# Shaping a minibinder for methylmalonyl-CoA epimerase

The target is a bacterial methylmalonyl-CoA epimerase, an enzyme that interconverts the two epimers of methylmalonyl-CoA. The site spans several strands and the helices and loops around them, mixing hydrophobic side chains with lysines and acidic residues.

Target sequence: MKKIEHIGIAVKDLEVSNDLFAALFGKPHYKIEAVESEGVRTSFFENGPNKIELLEPTSADSPIAKFLEKKGEGIHHIAFAVDDIEAELKRLEGEGFTILNKIPKKGADNKLVAFLHPKSTNGVLIELCQEIKP

The starting minibinder has 91 residues: SKDDEEEIILLVFAVINAYDEEARKKTIKELRKGKKRFKKKGANELYIEVVDRLIEIAREGLAEKINFRYVAYFAFEFDEDDLETLLKMLN

Backbone model:
């Protein structure tokens, strides 16, 4: 693992939280994306080499809505950048972590992604992401 | 139970991870074992419905239609109240 690529934060009201985080970082979000199939609307903030993603549910069926109901607003997942996601997944499986998708899949932002189950990581949903290079 | 809630998510990912015919056959065996465990425990019947749908998806090679990020986001706070929502997403 190399660095934190982004932190996903569950929020109730994206407009309110966009203002809050714009004040925090001294600059606004640079993009909003809605992904209806994932049940989320996401605001993106840059902070140095890292990103902050604010996640608003788009419906009551959203997994983010469920997270908010049970845990309130807060950090939902942490994503780490990796150079070789297949090698890293193999290493992590050998260390006893529970891998959700053992075959990396294309996610947002031209990345290959995989997730670790929170039960093996102190209740934190961990994402691994690798840039897809031309 | 917590164990059942975790198991059903892992079974969804077993289907997602089964990318060839041999892996799908192994996964169907795993799904059938899980179904037996849920029945033996007297678990919520919706677990059985989800497993039956997963078996169907595996047989038909439809796993690519499952939104794996949606399911991953669910893994954090999934409980039995979410079984109908999961089943709807799988249909």
């Amino acid at each position: 693992m190399k660095k934190i690529e982004h932190i996903g934060i569950a929020v109730k009201d994206l407009e309110v939280s966009n203002d809050l985080f714009a004040a925090l970082f001294g600059k606004p979000h640079y993009k909003i994306e809605a992904v209806e199939s994932e049940g989320v609307r996401t605001s993106f903030f840059e902070n140095g080499p890292n990103k902050i993603e604010l996640l608003e549910p788009t419906s009551a069926d959203s997994p983010i809505a469920k997270f908010l109901e049970k845990k309130g607003e807060g950090i939902h997942h942490i994503a780490f950048a990796v150079d070789d996601i297949e090698a890293e997944l193999k290493r992590l499986e050998g260390e006893g972590f529970t891998i959700l998708n053992k075959i990396p899949k294309k996610g947002a932002d031209n990345k290959l992604v995989a997730f670790l189950h929170p039960k093996s990581t102190n209740g934190v949903l961990i994402e691994l992401c690798q840039e897809i290079k031309p | 139970s917590k164990d059942d809630e975790e198991e059903i998510i892992l079974l969804v990912f077993a289907v997602i991870n089964a990318y060839d015919e041999e892996a799908r056959k192994k996964t169907i065996k795993e799904l059938r074992k899980g179904k037996k465990r849920f029945k033996k425990k007297g678990a919520n019947e919706l677990y059985i419905e989800v497993v039956d749908r997963l078996i169907e998806i595996a047989r038909e090679g439809l796993a690519e239609k499952i939104n794996f990020r949606y399911v991953a986001y669910f893994a954090f706070e999934f409980d039995e109240d979410d079984l109908e929502t999961l089943l709807k997403m799988l249909n």

All structures and binding outcomes described here come from computational prediction, not measurement. Each variant is made from, and compared with, the best design so far, called the parent. Replacements always refer to the binder.

## Helices 4 and 1 against the target

What happens when p.Tyr73Asn puts a small amide into binder helix 4?

The variant ranks worse. In the parent, Tyr73 nestles among target Val40, Pro63, Ile64, His76, His77 and Phe115. Asparagine is probably too small and polar to fill this space, although the variant cannot be placed reliably enough to show its contacts.

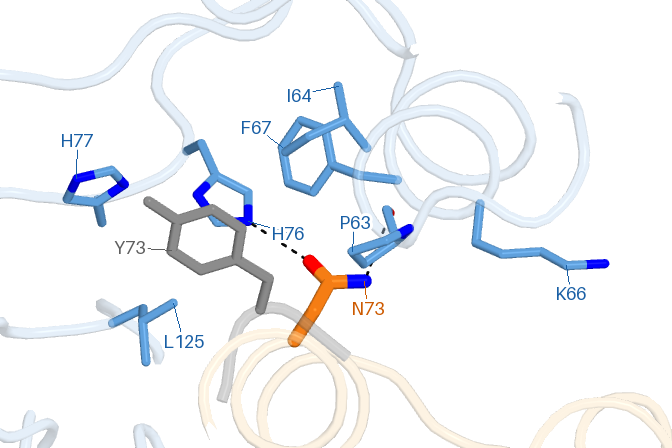
The p.Tyr73Asn replacement, with the old side chain gray, the new one orange, and target residues including Pro63, His76 and His77 blue. Each close-up shows one of several predicted models, with close polar atoms joined by dashes; the text follows the consensus of the predictions, so the two can differ.

Can leucine stand in for phenylalanine in helix 1, as in p.Phe13Leu?

The result is a predicted loss. Binder Phe13 rests against target Leu100 and Asn101. The modelled arrangement with leucine is uncertain, so it is only an inference that the broad ring covers this loop better.

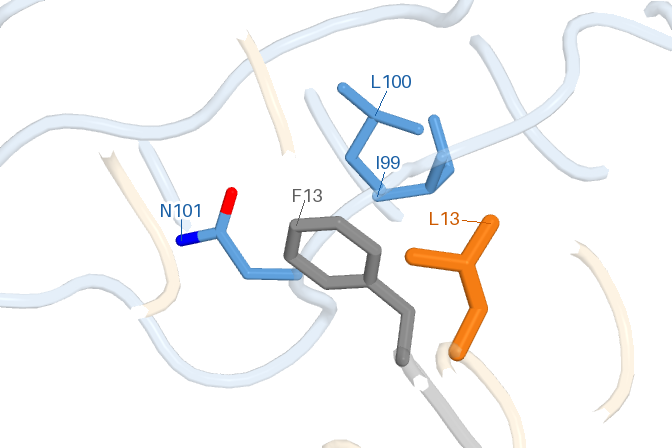
The p.Phe13Leu replacement beside target Ile99, Leu100 and Asn101.

How does a positive charge fare in helix 4, with p.Tyr70Arg?

The ranking is about the same, and the parent stays. Both side chains touch target Glu38 and Pro63, but arginine hydrogen-bonds to the backbone of target Ser37 instead of Asp61. Binder Lys88 also loses its salt bridge to Asp61. The changes may roughly balance.

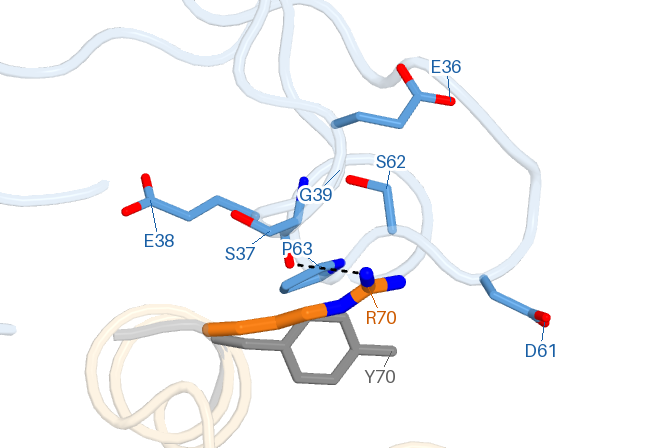
The p.Tyr70Arg replacement near target Ser37, Glu38, Asp61 and Pro63.

What does p.Phe76Pro do in the loop just after helix 4?

It brings a large predicted gain and is carried forward. Phenylalanine meets target Phe67, Pro118 and Gly123; proline keeps Phe67 and Pro118 and exchanges Gly123 for His76 and Leu125. Elsewhere, binder Thr85 reaches target Lys66, while binder Asp82 loses its salt bridge to that lysine. Proline's compact ring may fit this hydrophobic patch better while stiffening the loop.

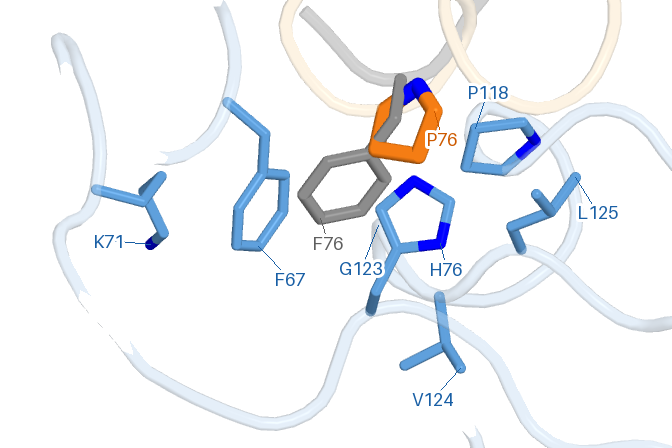
The p.Phe76Pro replacement among target Phe67, His76, Pro118 and Leu125.

With Pro76 in the parent, how does p.Phe13Leu fare in helix 1?

It ranks far worse. The ring lying against target Leu100 and Asn101 is removed, and again no dependable placement emerges. The altered loop apparently cannot compensate for losing binder Phe13.

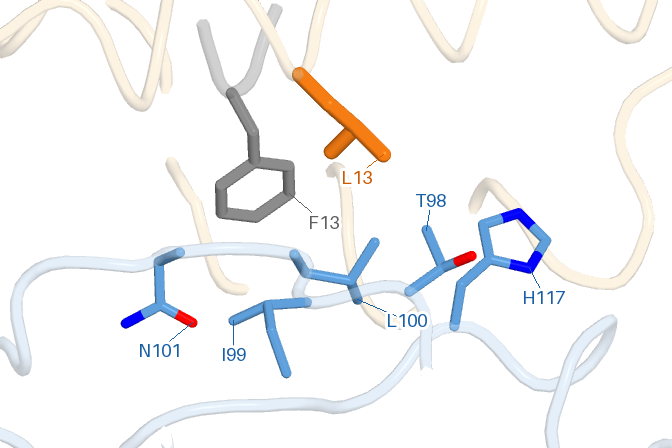
The p.Phe13Leu replacement with target Thr98, Leu100, Asn101 and His117.

## Charged and polar contacts

What follows from p.Arg69His in helix 4?

The modelled interaction gets weaker. Binder Arg69 forms salt bridges with target Glu38 and Glu127 and lies against Phe115. Histidine still touches Glu38 and Phe115 but makes neither bridge, probably because it is shorter and mostly uncharged.

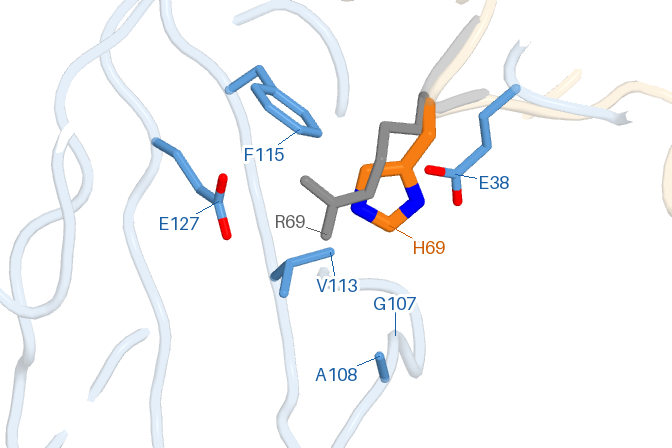
The p.Arg69His replacement near target Glu38, Phe115 and Glu127.

Does reversing a charge with p.Glu77Lys matter in the loop after helix 4?

Predicted binding hardly changes, so the parent is kept. Either residue touches target Phe67, Lys70 and Lys71 and hydrogen-bonds to Lys70 through its own backbone. That bond needs no particular side chain, which may explain the tolerance.

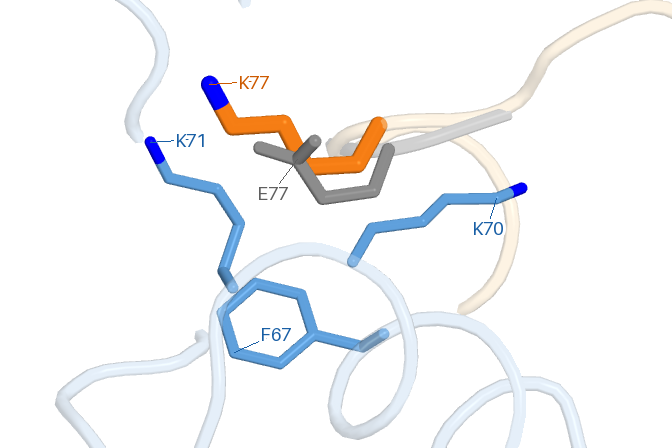
The p.Glu77Lys replacement beside target Phe67, Lys70 and Lys71.

What comes of exchanging a hydroxyl for a methyl in helix 5, through p.Thr85Val?

The variant ranks about level and is not retained. Threonine touches target Asp61 and Lys66, whereas the similarly shaped valine touches only Asp61. Neither the hydroxyl nor the lysine contact seems to contribute much.

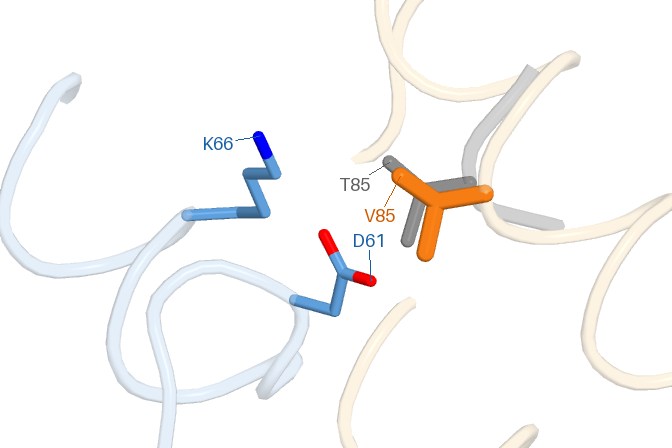
The p.Thr85Val replacement near target Asp61 and Lys66.

How does the loop after helix 4 respond to a neutral amide, p.Glu77Gln?

There is no clear predicted gain or loss, and the parent stands. Glutamine keeps the backbone bond to target Lys70 and the contact with Phe67. It stops resting against Lys70 and Lys71, instead touching Lys66 and hydrogen-bonding to the Pro63 backbone. These arrangements appear roughly equivalent.

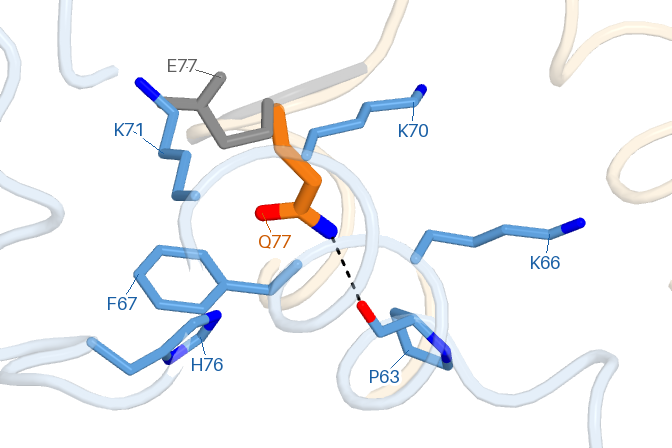
The p.Glu77Gln replacement with target Pro63, Lys66, Phe67 and Lys70.

What is the effect of p.Asn17Asp near the end of helix 1?

This replacement is predicted to strengthen binding and joins the parent. Asparagine touches target Asn101 and hydrogen-bonds to the Leu100 backbone. Aspartate lies along Asn101, Lys102 and Ile103, bonding to the backbone of the latter two. A carboxylate accepts hydrogen bonds well from backbone NH groups, a plausible source of the gain. Binder Asn67 also picks up contact with target Glu38.

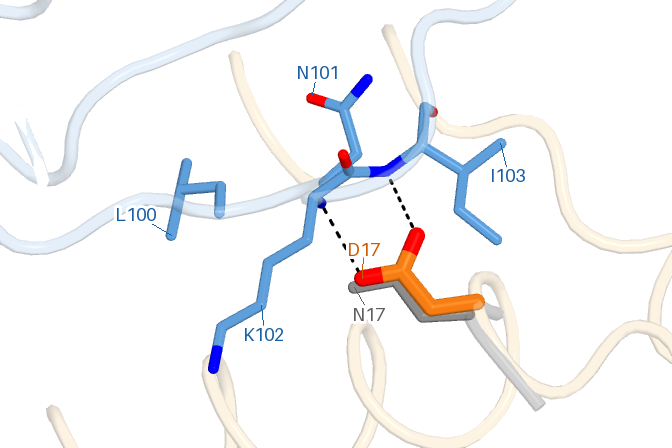
The p.Asn17Asp replacement along target Leu100, Asn101, Lys102 and Ile103.

## The strand surface and its rim

What happens when p.Ala72Val enlarges a small side chain in helix 4?

The outcome is a predicted loss. Valine keeps alanine's contact with target Phe115 and adds Leu125. However, binder Arg69 loses its salt bridge to target Glu38, and binder Tyr73 parts from Phe115. The branched side chain may displace its neighbours, at a cost that new contacts from binder Asn67, Phe68 and Asp79 do not repay.

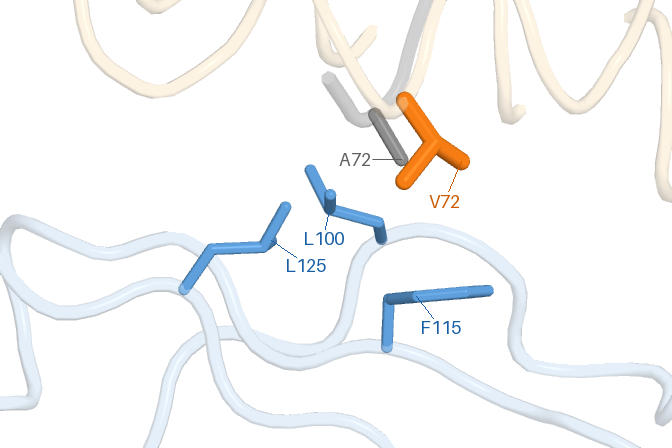
The p.Ala72Val replacement among target Leu100, Phe115 and Leu125.

How do p.Glu6Asp in helix 1 and the loop replacements p.Tyr19Val and p.Glu77Ala fare together?

The variant ranks better, and all three are carried forward. Binder Asp6 stays against target His117 and Lys119 but lacks glutamate's salt bridge to Lys119. Val19 touches target Ile103 as tyrosine does, and Ala77 preserves glutamate's contacts, including the backbone bond to target Lys70. Binder Asp79 also settles against Lys70. These contacts do not clearly explain the gain, and no single replacement can take the credit.

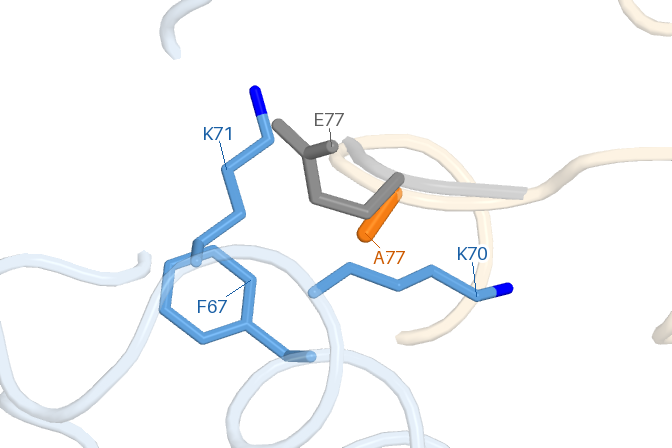
The p.Glu77Ala replacement beside target Phe67, Lys70 and Lys71.

Does adding a hydroxyl with p.Phe68Tyr in helix 4 make a difference?

The modelled interaction is essentially unchanged, and Phe68 stays. Both rings lie against target Lys105, Val113 and Phe115. The hydroxyl finds no hydrogen-bond partner on the target, suggesting that the ring does the work.

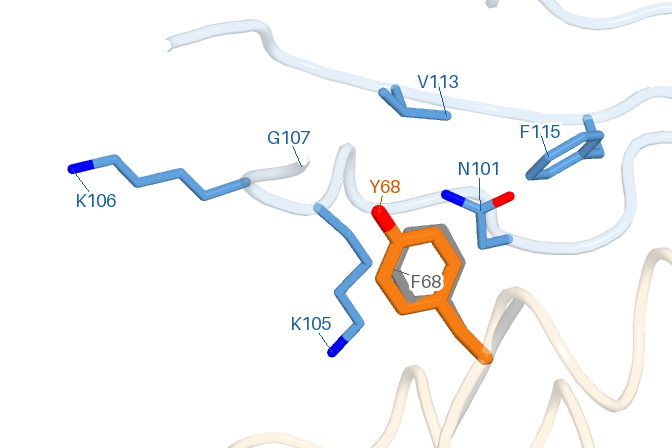
The p.Phe68Tyr replacement near target Lys105, Val113 and Phe115.

What results from combining p.Phe13Leu in helix 1, p.Ala75Leu in helix 4 and p.Asp79Glu in the following loop?

The predicted loss is large. Binder Leu13 keeps target Leu100 but loses Asn101. Leu75 extends beyond alanine's contact with target Pro118 to Leu100 and His117, while Glu79 preserves the salt bridge to target Lys70. Although binder Phe68 and Asp81 gain contacts, binder Asp6 separates from target His117 and Lys119, and binder Leu10 from target Thr98. Leu13 is suspect given its earlier results, but Leu75 might also crowd helix 1 away.

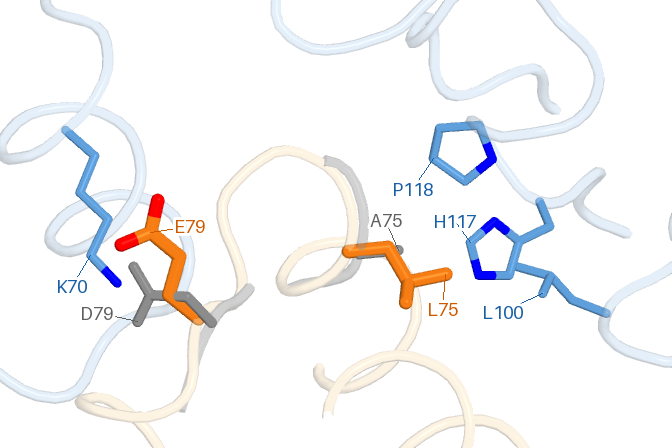
The p.Ala75Leu and p.Asp79Glu replacements with target Lys70, Leu100, His117 and Pro118.

## Helix 4 and its flanking contacts

How does an aliphatic side chain fare in helix 4, with p.Tyr73Leu?

It ranks about the same, leaving the parent in place. Leucine retains target Pro63 and His76, along with the bond from its own backbone to His76, but loses Val40, His77 and Phe115. Binder Ile16 now touches target Lys105, and the binder Pro76 backbone bonds to target Lys71. Set beside asparagine's loss in an earlier parent, this suggests that hydrophobic bulk matters more here than aromaticity.

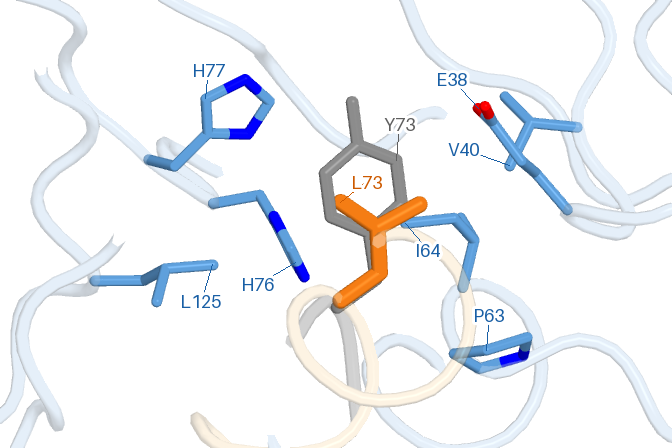
The p.Tyr73Leu replacement among target Val40, Pro63, His76 and His77.

What happens when the loop replacement p.Ala77Trp accompanies p.Thr85Tyr and p.Lys88Asn in helix 5?

Together they are predicted to weaken binding. Trp77 adds target Pro63 and Lys66 to alanine's contacts and bonds to the Pro63 backbone, while Tyr85 adds a bond to the target Asp61 backbone. Asn88, however, loses lysine's salt bridge to Asp61 and finds no lasting partner. Contacts also shift at binder Asp6, Asn67 and Tyr70. The missing bridge or the added bulk could be responsible, though the bridge also disappears with p.Tyr70Arg at no evident cost.

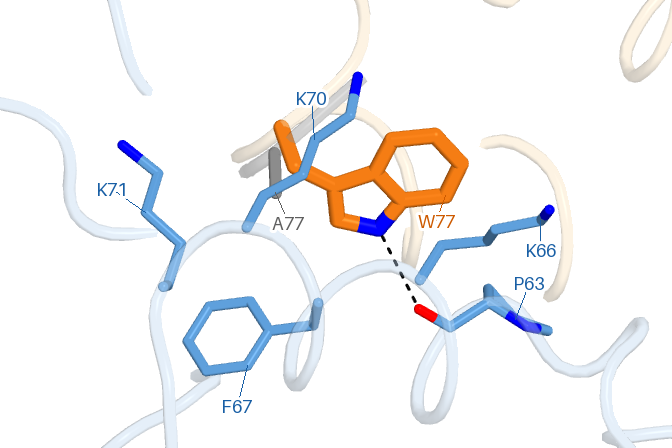
The p.Ala77Trp replacement with target Pro63, Lys66, Phe67, Lys70 and Lys71.

How does p.Asp6Asn in helix 1 combine with p.Phe68Asp and p.Arg69His in helix 4?

The variant ranks worse. Asn6 keeps aspartate's contacts with target His117 and Lys119. Asp68 still touches target Lys105 and hydrogen-bonds to Asn101, but gives up Val113 and Phe115. His69 reaches target Val113 yet lacks arginine's bridges to Glu38 and Glu127. Histidine already gives a predicted loss alone, so any further cost of removing the ring remains uncertain.

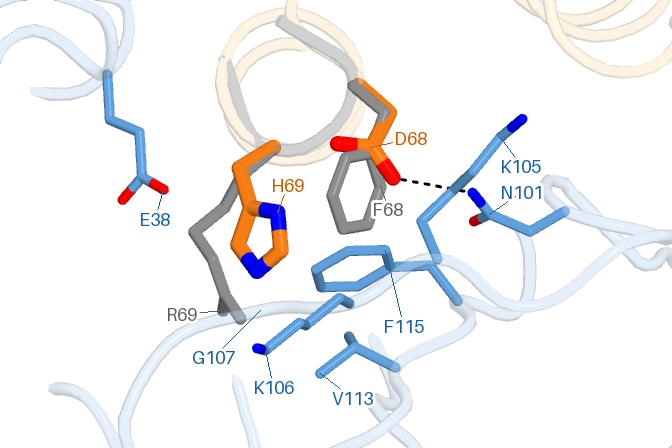
The p.Phe68Asp and p.Arg69His replacements near target Glu38, Asn101, Lys105, Val113 and Phe115.

## The whole interface

The best design carries p.Glu6Asp, p.Asn17Asp, p.Tyr19Val, p.Phe76Pro and p.Glu77Ala. It ranks far better than the start, and its interface is predicted with confidence.

Final sequence: SKDDEDEIILLVFAVIDAVDEEARKKTIKELRKGKKRFKKKGANELYIEVVDRLIEIAREGLAEKINFRYVAYFAPAFDEDDLETLLKMLN

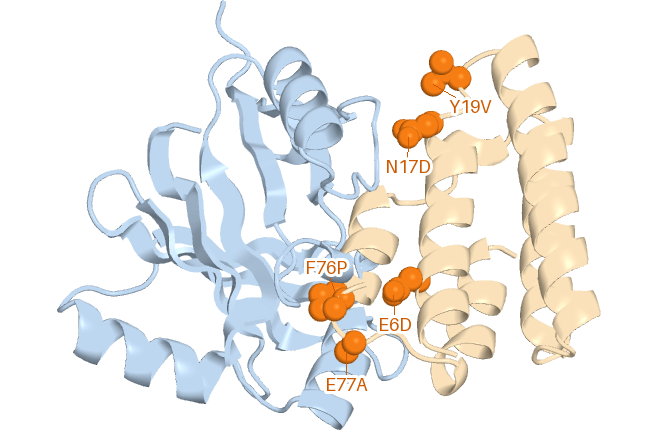
The final complex, with the target pale blue, the binder pale orange and side chains that differ from the start shown as orange spheres.

The predictions favor a binder whose helix 4 lays hydrophobic side chains across the target's strands and the adjoining helix: phenylalanine or tyrosine at position 68, a small alanine at 72, and tyrosine or leucine at 73. Arginine at 69 supplies the reach and charge to pair with target Glu38 and Glu127. Just beyond the helix, proline at 76 suits the patch around target Phe67, Pro118 and Leu125. In helix 1, the preference is for phenylalanine at 13 and for aspartate at 17, facing the backbone of a target loop.

Binder position 77 accepts either charge or a neutral amide, while 70 tolerates arginine and 85 valine. The predictions disfavor leucine at 13, histidine at 69, valine at 72 and asparagine at 73. They also give no support for adding bulk merely to touch more of the target, since the variants with larger side chains at 72, at 75, or at 77 and 85 together gain contacts yet rank worse, the latter cases alongside other replacements.